# Single edits to a minibinder against a CopG domain protein

The target is the ribbon-helix-helix protein CopG domain-containing protein from Bacillota.

Target sequence: MSRVQFYPDKDLLKALDKDAKRYGVTMSMLVNDLLKRHYGLVPETSLSETELNSIIFQEIKDFIKSKKTGEEFDLLRASKTFSEIEMTYSGRPSTIRAKIGKNFAKAVGHHPDFKGVEVVKINDKIKRNLNNAAIYRIK

Starting binder sequence: MMTREEAKKRLRKLAEEAEEDDDFIEAAEIAFALNGGNREKAIKAIEAIQQGNFDPEQLREYEQ

Computed backbone of the complex, before any changes:
Amino acid sequence: MSRVQFYPDKDLLKALDKDAKRYGVTMSMLVNDLLKRHYGLVPETSLSETELNSIIFQEIKDFIKSKKTGEEFDLLRASKTFSEIEMTYSGRPSTIRAKIGKNFAKAVGHHPDFKGVEVVKINDKIKRNLNNAAIYRIK
Amino acid sequence: MMTREEAKKRLRKLAEEAEEDDDFIEAAEIAFALNGGNREKAIKAIEAIQQGNFDPEQLREYEQ
Repeated sequence: MSRVQFYPDKDLLKALDKDAKRYGVTMSMLVNDLLKRHYGLVPETSLSETELNSIIFQEIKDFIKSKKTGEEFDLLRASKTFSEIEMTYSGRPSTIRAKIGKNFAKAVGHHPDFKGVEVVKINDKIKRNLNNAAIYRIK
Repeated sequence: MMTREEAKKRLRKLAEEAEEDDDFIEAAEIAFALNGGNREKAIKAIEAIQQGNFDPEQLREYEQ
């Protein structure tokens, strides 16, 4: 188990929750990024995970603006930045790609920018394209 | 060694609870094992995980 627990005061918890919801990330991702910046653990030439998630969410938001009800898409087409994250890193699966993909899947139908989006399912199974990407649809 | 059914149960739990790097590495390792160590099939399962799909039945889609 890799979790650290603490008791934030009321004002801190409210601020963290507000930003996590706004950015579409987990509170753990947000807090980890903030602490990494504080301790100088994020390379200056790199985006933090939260920053990368926000950029990708903005790209998806912009992509769907011109789409009509019923149009389908996947993350690879909706976000150039997401599509450019390599599947593997040093011979291991990319965890940031997986984190952002899960964050978007959870944001679908809930996040203010994506309330009009749904995942397409066939017989309770997520519909996937030829590249195995989940397929989403404009409501 | 984890049984196939134990692996599926763990993936369903990760679908709900995965947040940290180690959670997603574990999911990928389970997906690799569920595909019999077949690299091509495991790559497809890893792509599904990376795009938010942890369904064990979809992560081992392979042809006989």

All structures and outcomes here are computed predictions, with nothing measured in the lab.

1. Status of A45S: predicted affinity diminished versus the starting design, which remains the incumbent. A45, in helix 3 of the binder, only grazes target N132, and the mutant cannot be placed on the target with confidence. So light a contact explains little. Serine favors a helix less than alanine does, so the cost may lie in the binder's own fold.

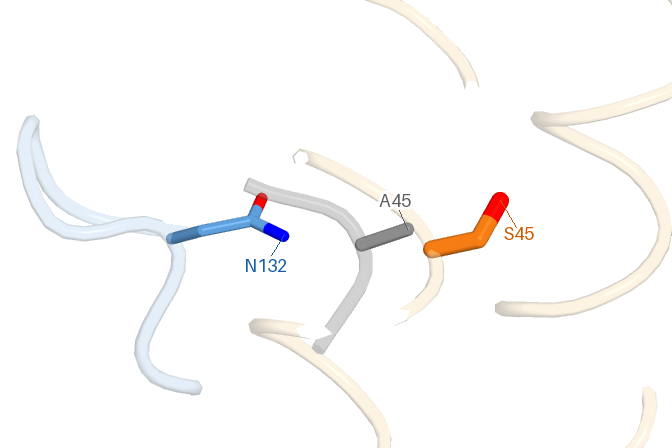
A45S beside target N132, with the old side chain in gray, the new one in orange and the target in blue. Only one of the repeated predictions is pictured each time, with dashes for its possible hydrogen bonds; some don't hold up in repeat predictions, and the text doesn't count them.

2. I43M vs. the incumbent: predicted to be about equivalent. I43 in helix 3 brushes target M87, while methionine finds no lasting partner. Elsewhere, binder D22 and K44 gain hydrogen bonds to the backbone of target M1 and L130, respectively, and binder N53 gains one to target Y136. These bring no net advantage, and the edit is not carried forward.

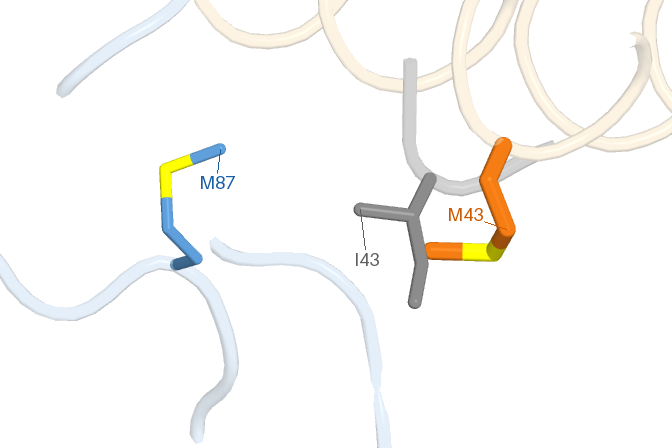
I43M beside target M87.

3. Under I25E, the interface with the target is predicted to become weaker. I25 in helix 2 rests against target R92 and T95, whereas the mutant has no reliable binding geometry. Glutamate might seem a natural partner for arginine, but the result suggests that this spot prefers nonpolar packing against the carbon portions of those side chains.

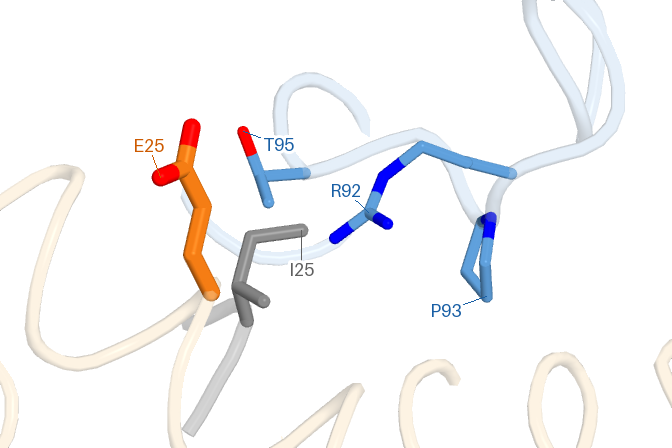
I25E with target R92, P93 and T95.

4. With Q51R, the binder is expected to bind less tightly. Q51 in helix 3 lies against target F82 and A133, and with arginine there the binder's placement becomes uncertain. The longer side chain may not fit, and its positive charge may be unwelcome so near target R97.

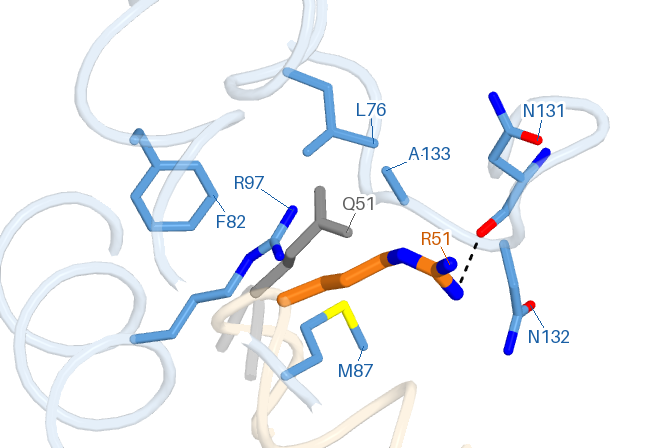
Q51R among target residues including F82, R97 and A133.

5. Status of E19W: modelled affinity diminished versus the incumbent. E19, in the loop between helices 1 and 2, contacts target T26 and hydrogen-bonds to target S28. No dependable complex emerges for the mutant. Tryptophan cannot accept a hydrogen bond as a carboxylate does, and its bulky ring probably suits this polar patch poorly.

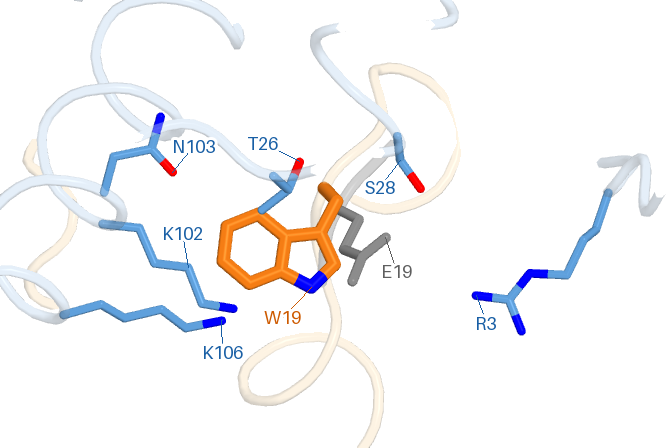
E19W with target residues including T26, S28 and K106.

6. Q51D vs. the incumbent: predicted to be stronger. Where glutamine leans on target F82 and A133, aspartate keeps the A133 contact, forms a salt bridge with target R128 and hydrogen-bonds to the backbone of target A134. Binder N53 also gains a hydrogen bond to target Y136. A short acidic side chain appears to match this basic site, which would also account for arginine faring worse at the same position. The Q51D mutant becomes the incumbent.

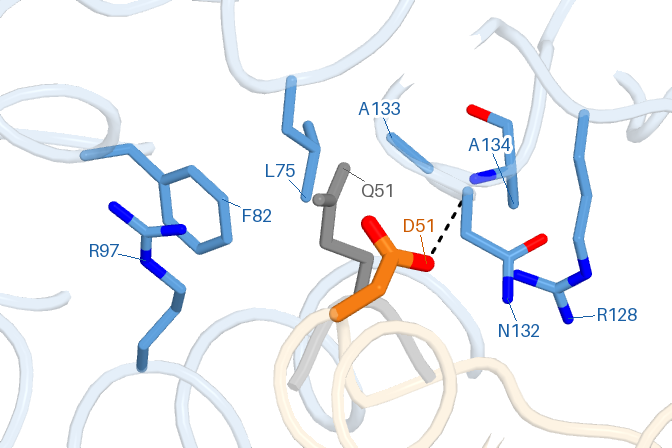
Q51D with target residues including F82, R128, A133 and A134.

7. Under G52V, the modelled interface becomes much weaker. G52, in the loop after helix 3, lightly touches A98, G101 and K102 on a target helix. The valine mutant has no well-defined position on the target. Glycine lets a backbone approach closely and turn in ways that other residues resist, and a branched side chain could spoil either feature.

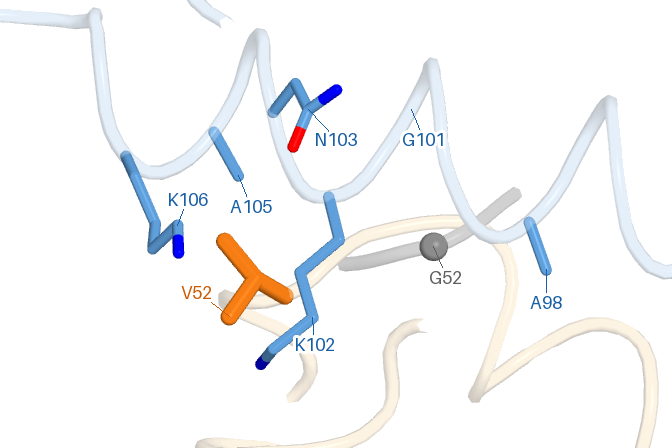
G52V laid onto the earlier design's pose, with target residues including A98, G101 and K102.

8. With G52R, the binder is expected to bind far less tightly. The close approach of G52 to target A98, G101 and K102 gives way to an uncertain arrangement. Repulsion from K102 could contribute, but uncharged valine also does badly, so limited room or a need for glycine's backbone angles is the likelier explanation.

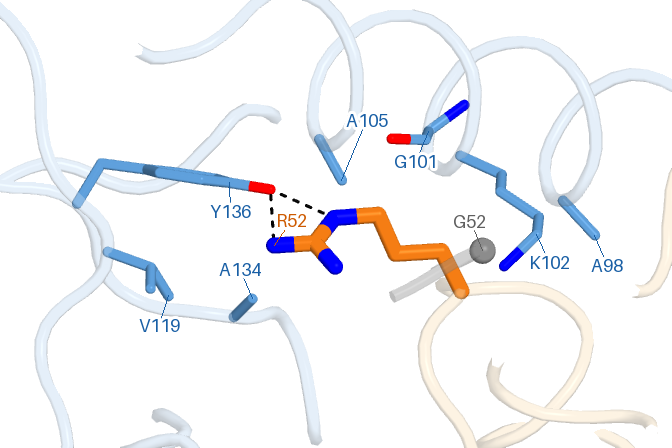
G52R with target residues including A98, G101, K102 and Y136.

9. Status of I49A: predicted affinity greatly diminished versus the incumbent. I49 in helix 3 has only a glancing contact with target A98, and the mutant cannot be reliably positioned. That contact does not explain so large a loss. The isoleucine may instead support the binder's hydrophobic packing, where alanine would leave a gap.

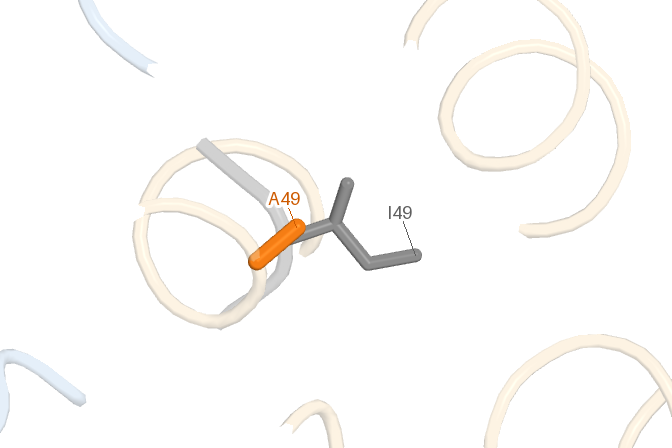
I49A, with no target residue close enough to be drawn.

10. Q58V vs. the incumbent: computed to be weaker. Q58, in the binder's C-terminal loop, sits against target K125 and hydrogen-bonds to target R128 and the backbone of target I126. How the mutant sits is unresolved. Valine's short, nonpolar side chain can form neither bond, which plausibly loosens the link between the two loops.

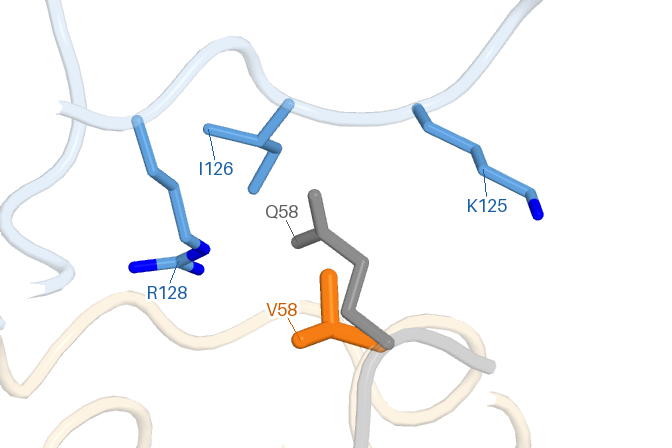
Q58V laid onto the earlier design's pose, with target K125, I126 and R128.

11. Under I46V, the interface is predicted to weaken. I46 in helix 3 touches target P93 in the starting design, but has no persistent target contact in the incumbent, and valine has none either. The mutant even gains a hydrogen bond between the backbones of binder D51 and target K102. The contacts leave the loss unexplained, though removing a carbon could loosen packing within the binder.

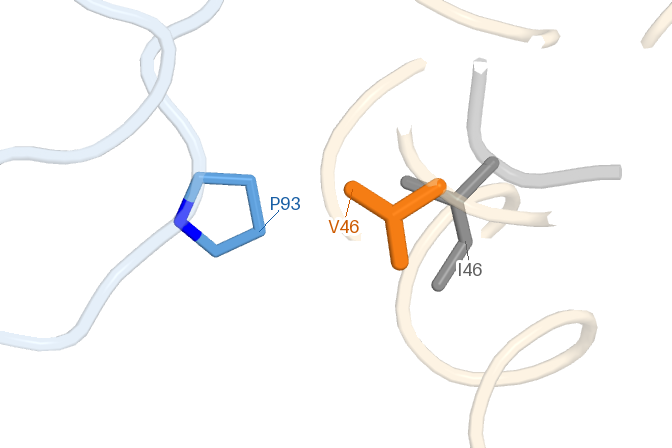
I46V beside target P93.

12. With A15E, the binder is expected to bind much less tightly. A15 in helix 1 hydrogen-bonds through its backbone to target K102, and the mutant yields no trustworthy complex. Glutamate could in principle keep that bond and attract the lysine. Its size may instead disturb the local packing that holds the backbone in place.

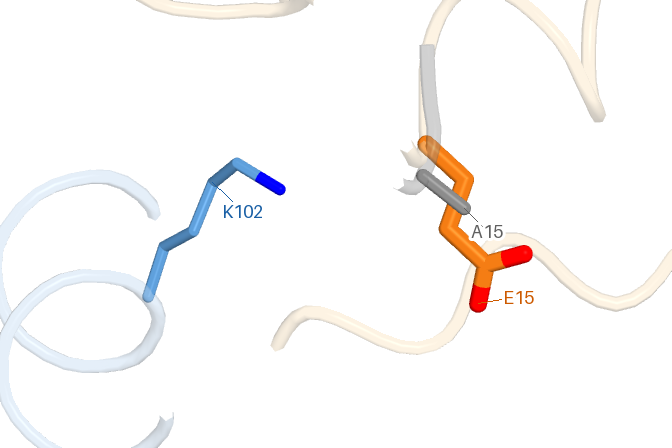
A15E beside target K102.

13. Status of F24L: computed affinity sharply diminished versus the incumbent. F24 in helix 2 lies across target A98, K99 and K102, while the leucine mutant settles into no clear binding mode. The flat ring probably covers the alanine and the hydrocarbon stems of both lysines in a way that leucine, though also hydrophobic, cannot.

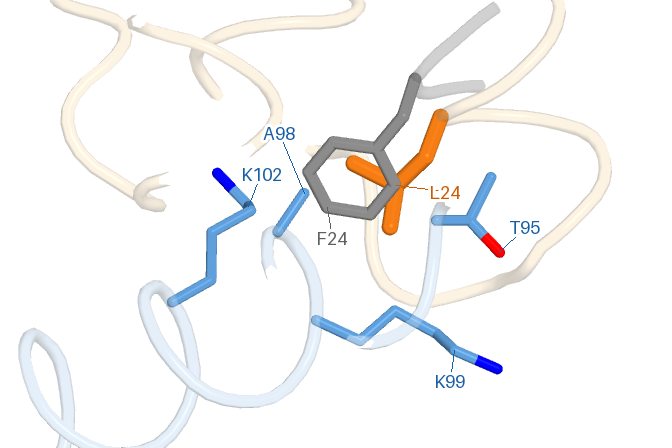
F24L with target T95, A98, K99 and K102.

14. K44S vs. the incumbent: predicted to be weaker. K44 in helix 3 hydrogen-bonds to the backbone of target L130 and, through its own backbone, to target N132. The mutant's placement is too uncertain to assign contacts. Serine is probably too short to reach L130, and it may also make the helix less stable.

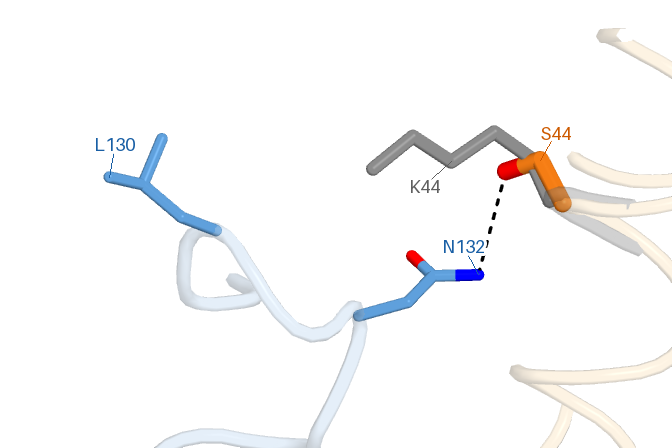
K44S with target L130 and N132.

15. Under A18L, the computed interface becomes far weaker. A18, in the loop after helix 1, just reaches target K102, and leucine leaves the binder without a convincing fit. A light contact need not mean spare room: the larger side chain may crowd the spot where binder A15 and F24 also meet K102.

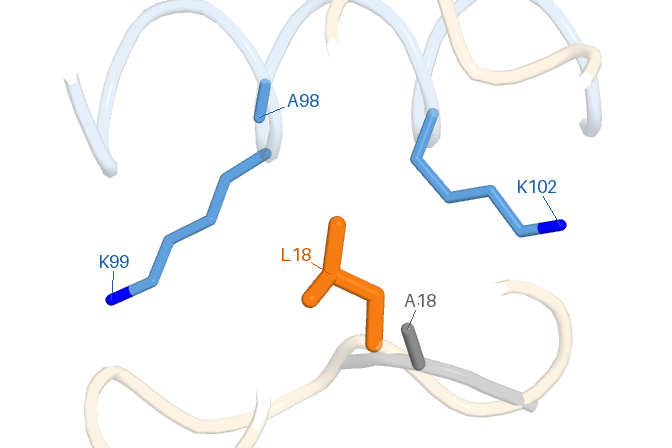
A18L with target A98, K99 and K102.

16. With G52L, the binder is expected to bind far less tightly. G52 skims target A98, G101 and K102, and the mutant gives no credible bound arrangement. Valine, arginine and leucine differ in shape and charge yet all cost heavily, which points to a need for glycine's small size or backbone freedom in this loop.

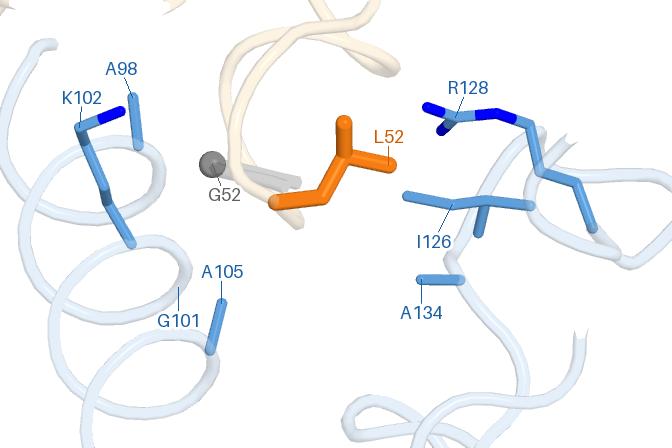
G52L with target residues including A98, G101, K102 and A105.

17. Status of F54H: predicted affinity greatly diminished versus the incumbent. F54, in the loop after helix 3, makes only faint contact with target R128, and the mutant's position on the target is in doubt. The interface offers little explanation. A smaller, more polar ring may do less to anchor the loop that carries binder G52 and N53.

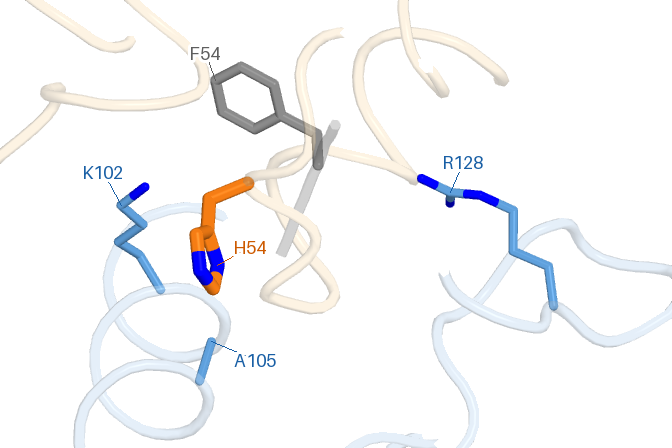
F54H with target K102, A105 and R128.

18. A48V vs. the incumbent: predicted to be much stronger. A48 in helix 3 scarcely reaches target R128 and N132, whereas valine packs against both. Elsewhere, binder D22 gains a hydrogen bond to the backbone of target M1, and binder I25 and I43 gain packing against target R92 and Y89, respectively. The two added methyl groups seem to fill a gap beside the arginine that pairs with binder D51, perhaps seating the whole binder better. The edit is kept.

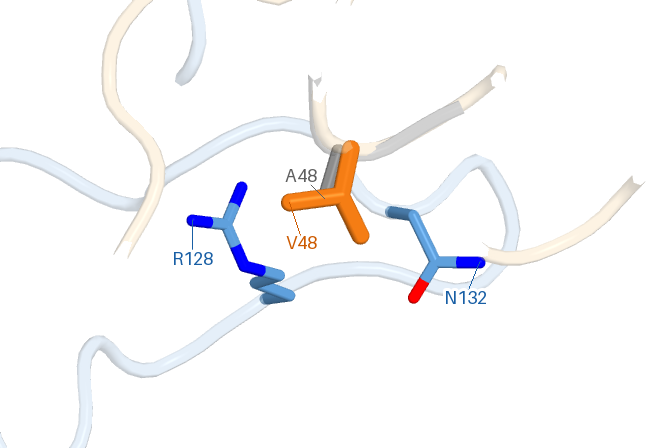
A48V with target R128 and N132.

The best design overall carries Q51D and A48V. Its interface is modelled with confidence, and it is predicted to bind far better than the starting design.

Final binder sequence: MMTREEAKKRLRKLAEEAEEDDDFIEAAEIAFALNGGNREKAIKAIEVIQDGNFDPEQLREYEQ

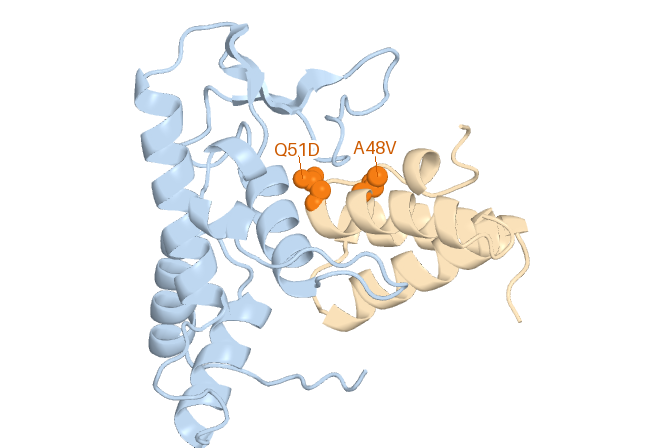
The final complex, with the target in pale blue, the binder in pale orange and the side chains changed by A48V and Q51D as orange spheres.

The predictions favor a binder that engages target R128 and the loop from N132 to A134 with both charge and shape. That means a short acid at binder position 51, for the salt bridge and backbone hydrogen bond, and a compact hydrophobic side chain at 48. Long polar side chains are favored on either side, with binder K44 preferred over serine and binder Q58 reaching target I126 and R128.

Along the target stretch from R92 to K102, the predictions favor nonpolar packing from binder helix 2, with an aromatic ring at 24 and isoleucine at 25. Near target K102 they favor small binder residues, namely alanine at 15 and 18 and glycine at 52. Glutamate suits binder position 19, which pairs with target K106 in the final complex. Binder D21 and Q50 also carry the interface, through a salt bridge to target K99 and hydrogen bonds to the target backbone, respectively, though no mutant tests them. Binder I46, I49 and F54 are best retained despite their sparse target contacts, possibly because they support the fold.

The predictions disfavor added bulk at binder positions 15, 18, 19 and 52, arginine at 51, serine at 44 or 45, and smaller replacements for the large hydrophobic residues. They also caution against adding an acid merely because a basic target residue is near: that helps at 51, where a salt bridge is modelled, but hurts at 15 and 25.